# A nanobody against a Polaribacter DUF4402 protein

An isoleucine on a β-strand marked the binding site on the target, a DUF4402 domain-containing protein from Polaribacter. It offered the starting nanobody both a hydrophobic side chain to lie against and a backbone available for hydrogen bonding. All structures and binding effects described here were computed, and would need testing by experiment.

Target sequence: MIVGFTFPIIAQSGSTVNATTANASLLVAMSLSEIAPLNFGSSLLSNTSGGTVILPSNSTTRGYTGGVVNSAATPAPAVAAYSVSGTGLETYVLVLPAITTVSHTSVYSGVNTMNITAMTARFNGAVADSKTSTLTSEGKDSFTLGGTLNVQENQIGGQYSGTFQVSVDYN

Starting nanobody: DVQLVESGGGLVQPGGSLRLSCAASESTLSDDDIAWYRQGPGEQRELVAVIFSIGTLLYADSVKGRFTISRDNAKNMVYLLMSNLRPEDTAVYYCNRGSNAPWGQGTQVTVSS

Predicted complex (target, then binder):
């Protein structure tokens, strides 16, 4: 059964078998709750060439390429965090967009967008990033998200915002 | 969804401590993910700490080692113990089941000499 959020979407005649096994499988609809949004924090443009800000799925220690470097200014970086509920011990898949666009909050022309790519997830207790997980016997799980913010040549400084869809589905 | 009630805020000197409390009147907290958030003047609300129902804790880097989130199931409470407070911790603090659940009024923490 597939459940999406922020998003935010159911025998014959003339023959007899005396001991047919009947089986059923019922799945509780999955629930996905956002605990915290994704925040790449503040970064400093050291030149006009652009670069990347890489936020690991389970750490706020950012990686950088190109003309973008670390800044201690506010806001601080934060991984996105989610909680999941569903049928206990069932496996599920996490679906993330390949590209998410964030836009400058006050400048509406020029180099005023950036793309987030290469989103990664870390599920509770996992030793590696994955896009699949298994609910506990209580039907619970959690995960955090990171990604790569792609800063263009001559990117306009300031605040950027955007939205993306996160979905979970049973396998 | 029923909003949660925050309490325990106040004025404290830098380096001081406060314990914030999160209560629910009509539901148990023991099976829920409960998070503390804060919003400083002119800032967006940000995550401070989470206690997941599966027992895992998550802290914002700015509070790691200073703040402790905990759950007392007998009292149906979640707490945020704040130690070694700094002026930048000044904010209205909220507890909630997630960023899209109904928000309470919050409790003001002011760190000032």
């Amino acid at each position: 059964m597939i459940v999406g959020f922020t998003f935010p979407i159911i025998a014959q005649s003339g023959s007899t078998v005396n001991a047919t096994t009947a089986n059923a499988s019922l799945l509780v609809a999955m629930s996905l709750s956002e605990i915290a949004p994704l925040n790449f924090g503040s970064s400093l443009l050291s030149n006009t060439s652009g670069g990347t800000v890489i936020l690991p799925s389970n750490s706020t220690t950012r990686g950088y390429t190109g003309g973008v470097v670390n800044s201690a200014a506010t806001p601080a970086p934060a991984v996105a965090a989610y909680s999941v509920s569903g049928t206990g011990l069932e496996t599920y898949v996490l679906v993330l967009p390949a590209i998410t666009t964030v836009s400058h909050t006050s400048v509406y022309s020029g180099v005023n967008t950036m793309n987030i790519t290469a989103m990664t997830a870390r599920f509770n207790g996992a030793v590696a990033d994955s896009k699949t997980s298994t609910l506990t016997s209580e039907g619970k799980d959690s995960f955090t998200l990171g990604g790569t913010l792609n800063v263009q040549e001559n990117q306009i400084g300031g605040q950027y915002s955007g939205t993306f869809q996160v979905s979970v589905d049973y396998n | 969804d029923v909003q949660l009630v925050e309490s325990g805020g106040g004025l404290v000197q830098p380096g001081g401590s406060l314990r914030l409390s999160c209560a629910a009147s009509e539901s148990t907290l023991s099976d829920d993910d409960i998070a503390w958030y804060r919003q400083g003047p002119g800032e967006q609300r940000e995550l401070v700490a989470v206690i997941f129902s599966i027992g895992t804790l998550l802290y914002a880097d700015s509070v790691k080692g200073r703040f402790t989130i905990s759950r007392d199931n007998a009292k149906n409470m979640v707490y945020l113990l704040m130690s070694n407070l700094r002026p930048e911790d000044t904010a209205v603090y909220y507890c909630n089941r997630g960023s899209n659940a109904p928000w309470g009024q919050g409790t003001q923490v002011t760190v000032s000499s």

Numbering runs sequentially along each chain, without an antibody scheme, and residues belong to the nanobody unless assigned to the target. The isoleucine, target Ile35, met Val50 in the second complementarity-determining region (CDR2) and Tyr37 in the framework. The starting nanobody was the first baseline, and each mutant was built on the best design so far and compared with it.

1. Ser99→Asn was expected to reduce affinity. In CDR3, serine had hydrogen-bonded to target Glu34 through both its backbone and its hydroxyl. Asparagine kept the backbone pairing and lay against target Ser33, but lost the side-chain bonds. Its amide may have given up water without finding a partner.

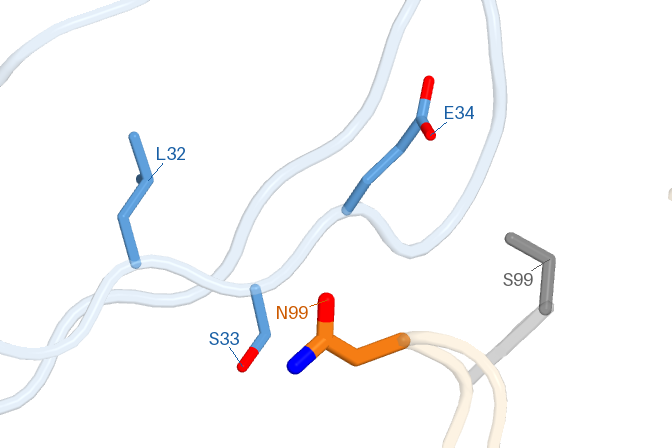
Ser99→Asn beside target Ser33 and Glu34, with the old binder laid onto the new pose (old side chain gray, new orange, target residues blue). Dashes in these pictures mark polar contacts in a single prediction; the text counts only contacts that most of the models share.

2. Phe52→Met brought a large predicted loss. The CDR2 ring had rested on target Ser83 and Ser142, and the mutant could not be placed reliably. A flat, rigid ring probably covered these small strand residues better than a flexible chain could.

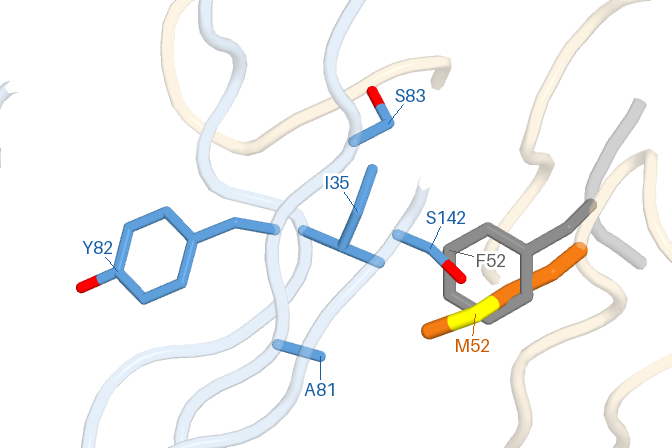
Phe52→Met near target Ser83 and Ser142.

3. With Asp33→Val, the nanobody was much less likely to bind, by the model. The CDR1 aspartate had hydrogen-bonded to target Ser83, which a valine side chain cannot do. No convincing complex emerged, suggesting that this polar contact mattered.

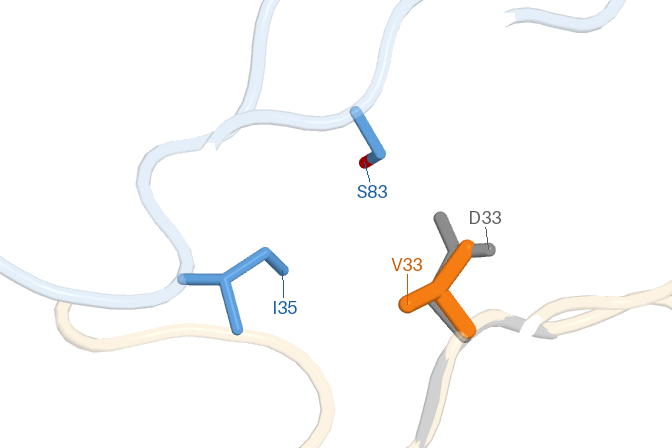
Asp33→Val near target Ile35 and Ser83, with the mutant laid onto the earlier design's pose.

4. Ala35→Ile/Gly98→Ser gave a predicted loss. Ala35 in CDR1 and Gly98 in CDR3 had both grazed target Ile35, and the mutant's binding geometry was uncertain. Either larger residue might have crowded the target strand.

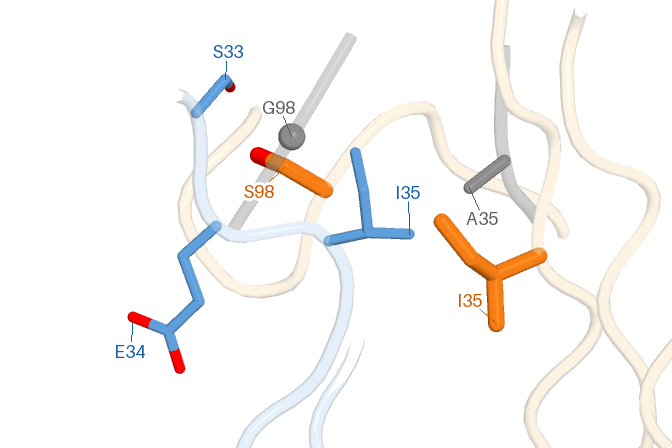
Ala35→Ile/Gly98→Ser beside target Ser33, Glu34 and Ile35.

5. Ser53→Lys/Gly98→Leu was expected to reduce affinity sharply, and yielded no dependable complex. Ser53 in CDR2 had lain just within reach of target Lys140, so a lysine there could have met charge repulsion. Leucine added bulk where glycine had skimmed target Glu34 and Ile35. The two effects could not be separated.

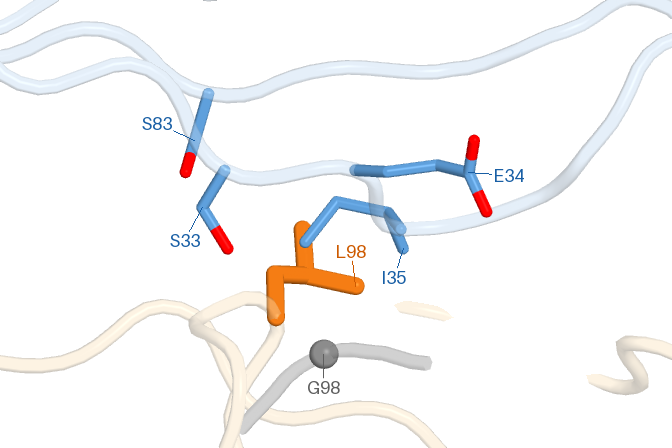
Gly98→Leu near target Glu34 and Ile35, with the mutant laid onto the earlier design's pose.

6. Ser53→Ala/Asn100→Pro made binding less likely, by the model. Light contacts from Ser53 to target Lys140 and from CDR3 Asn100 to target Glu34 faded, and neighbouring Ser99 lost a hydrogen bond to that glutamate. Proline may have reshaped CDR3, although removing the serine hydroxyl could also have contributed.

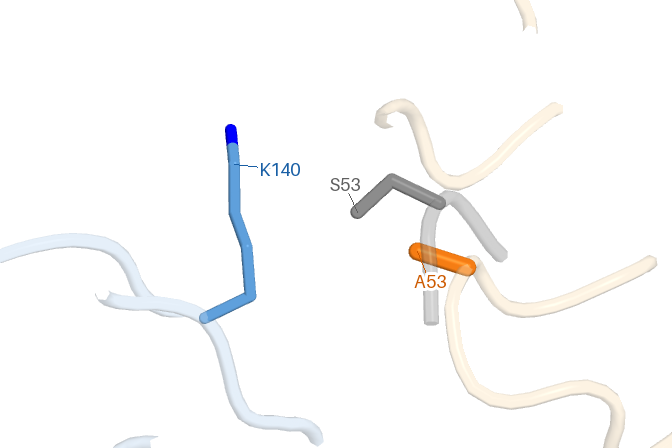
Ser53→Ala near target Lys140.

7. Asp31→Glu/Thr56→Asn produced a predicted gain and became the baseline. In CDR2, asparagine preserved threonine's packing and hydrogen bonding with target Asn124 and added a bond to target Ser142. Residue 31 in CDR1 only brushed target Lys140, before and after. The amide, able to bridge polar partners, seemed the likelier cause, though neither substitution was tested alone.

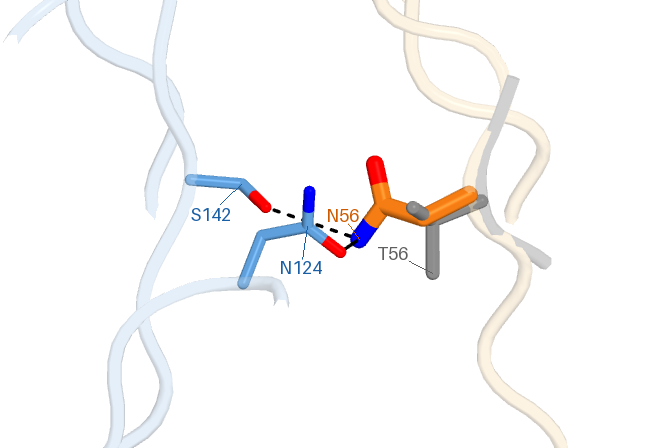
Thr56→Asn with target Asn124 and Ser142.

8. For Asp33→Ala/Ile54→Tyr, the predicted loss was large. Alanine gave up the hydrogen bond to target Ser83. In CDR2, Ile54 had lain against target Asn124, Lys140 and Asp141, whereas tyrosine kept only the lysine, and Asn56 lost its bond to target Ser142. The earlier valine result pointed toward position 33, without clearing tyrosine.

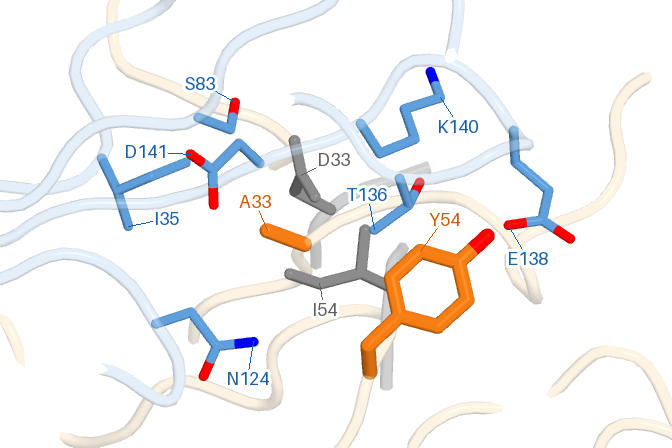
Asp33→Ala/Ile54→Tyr with target Ser83, Asn124, Lys140 and Asp141.

9. Asp33→Glu/Arg97→Lys was expected to lower affinity. Glutamate still hydrogen-bonded to target Ser83 and now pressed against it and target Ile35, while lysine in CDR3 lost arginine's faint contact with target Ser33. These changes did not clearly explain the result.

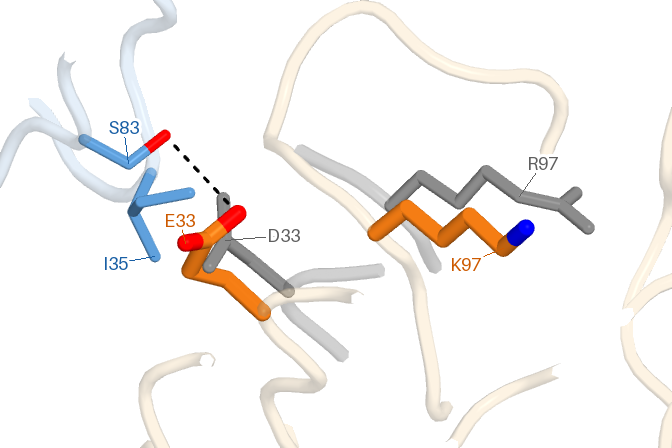
Asp33→Glu/Arg97→Lys near target Ile35 and Ser83.

10. Ser53→Thr left the nanobody less likely to bind, by the model. The marginal contact with target Lys140 lapsed, and adjacent Phe52 no longer rested on target Ser83. The added methyl group may have shifted the loop that positioned the ring.

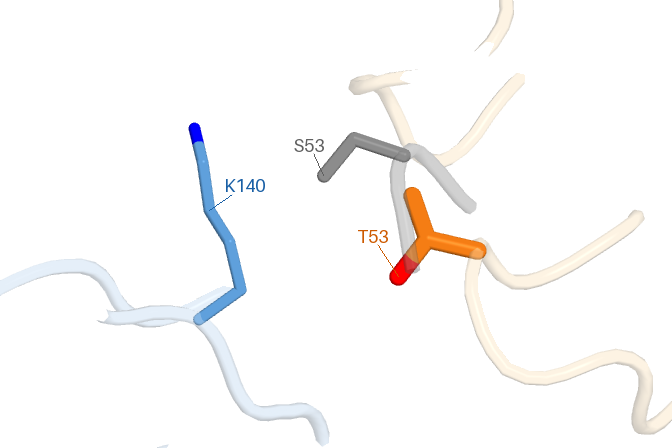
Ser53→Thr near target Lys140.

11. Val50→Phe/Leu58→Ile led to a steep predicted loss. These CDR2 residues had fitted against target Ile35 and Thr144, respectively, and the mutant found no well-defined orientation. The ring may have been too large for valine's space, or isoleucine's branching may have spoiled the fit at 58.

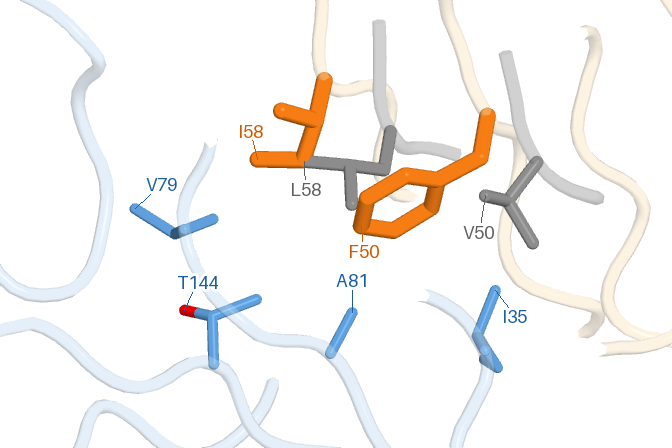
Val50→Phe/Leu58→Ile among target Ile35, Val79, Ala81 and Thr144.

12. With Ser53→Thr/Leu58→Tyr, affinity was expected to fall. Residue 58 exchanged target Thr144 for target Val79. In the framework, Asp61 moved its hydrogen bond from target Thr60 to target Ser59, and Gln44 gained one to target Asn39. Phe52 lost its packing against target Ser83, as with threonine alone, and the new contacts apparently did not compensate.

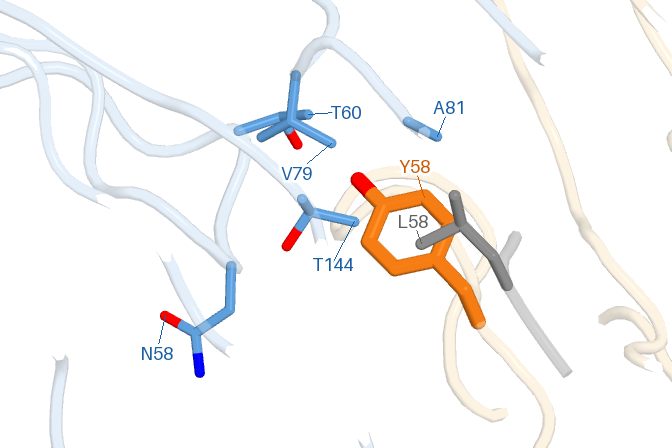
Leu58→Tyr with target Thr60, Val79 and Thr144.

13. Ile54→Phe was more likely to bind, by the model, and was carried forward. The ring lay against target Lys140 and Asp141 but lacked isoleucine's contact with target Asn124. Gln44 gained a hydrogen bond to target Asn39, while Asn56 lost its bond to target Ser142. A broad aromatic face may have suited the lysine's hydrocarbon stem, though the mixed changes left the cause uncertain.

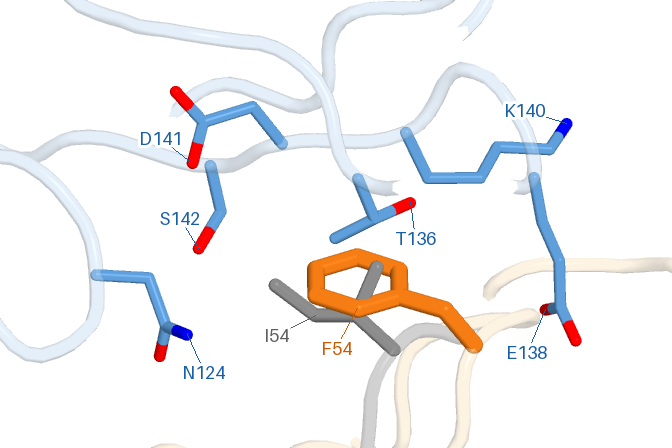
Ile54→Phe among target Asn124, Lys140, Asp141 and Ser142.

14. Asp32→Tyr/Ser99→Ile was expected to enhance affinity, and both substitutions joined the baseline. Isoleucine kept the backbone pairing and packing with target Glu34, while shedding serine's other hydrogen bonds to that residue and to the backbone of target Ile35. Its β-branched side chain may have favored a strand-like conformation. Residue 32 in CDR1 had no lasting target contact in either form, but an indirect contribution remained possible.

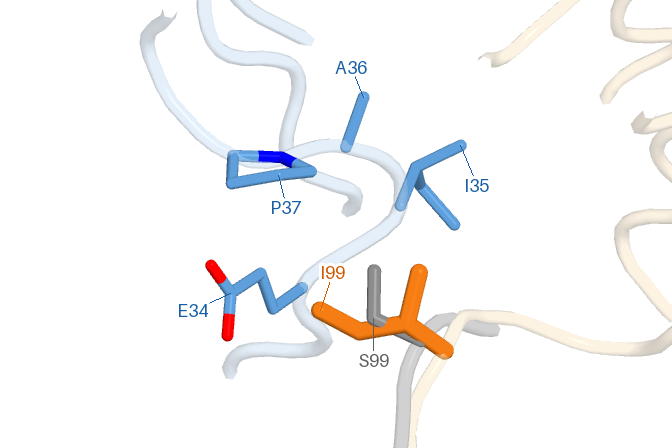
Ser99→Ile alongside target Glu34, Ile35, Ala36 and Pro37.

15. Phe54→Asn/Gly98→Leu incurred a large predicted loss, with no trustworthy placement on the target. In the current baseline, Phe54 had spread across target Asn124, Lys140, Asp141 and Ser142, a surface that asparagine could hardly cover. Leucine may again have crowded target Glu34 and Ile35, so either substitution could have been responsible.

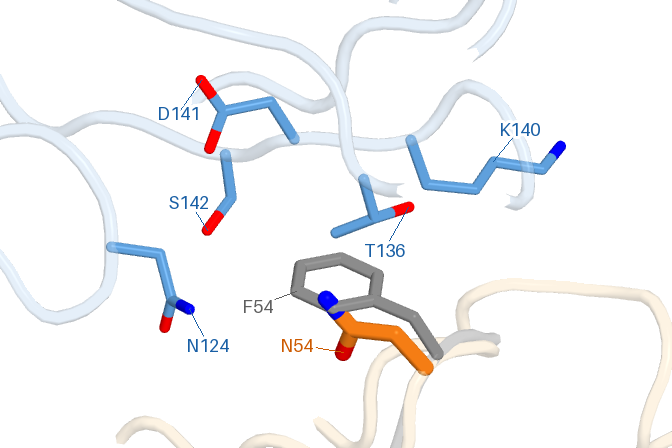
Phe54→Asn near target Asn124, Lys140, Asp141 and Ser142, with the mutant laid onto the earlier design's pose.

16. Ser53→Gly was expected to reduce affinity. Only a glancing contact with target Lys140 disappeared, which explained little. Together with the other replacements here, this suggested that serine helped maintain the shape of CDR2.

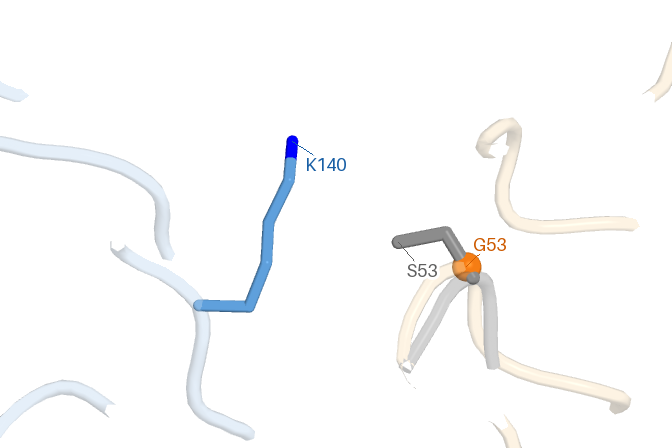
Ser53→Gly near target Lys140.

The best design was mutant 14, which carried Asp31→Glu/Asp32→Tyr/Ile54→Phe/Thr56→Asn/Ser99→Ile. By the model, it was far more likely to bind than the starting nanobody, and its interface was predicted with confidence.

Final nanobody: DVQLVESGGGLVQPGGSLRLSCAASESTLSEYDIAWYRQGPGEQRELVAVIFSFGNLLYADSVKGRFTISRDNAKNMVYLLMSNLRPEDTAVYYCNRGINAPWGQGTQVTVSS

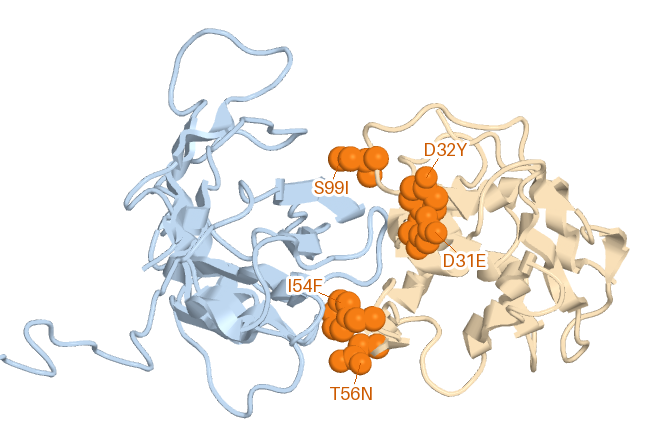
The final complex, with the target pale blue, the nanobody pale orange and side chains that differ from the start as orange spheres.

The predictions favored a binder that held the target strand at Glu34 and Ile35 by its backbone, using Tyr37 and the main chain of Ile99, with hydrophobic Leu47 and Val50 against target Ile35. They also favored a short carboxylate at 33 to hydrogen-bond with target Ser83, phenylalanine at 52 over target Ser83 and Ser142, and another phenylalanine at 54 against target Lys140 and Asp141. An amide at 56 met target Asn124, Leu58 met target Thr144, and framework Glu43 and Asp61 reached target Thr74 and Thr60, respectively.

The predictions argued against a nonpolar residue at 33, methionine at 52, asparagine at 99 and every tested replacement of Ser53. Added bulk at 35, 50 or 98, close to target Ile35, also looked best avoided, although that evidence came only from paired substitutions.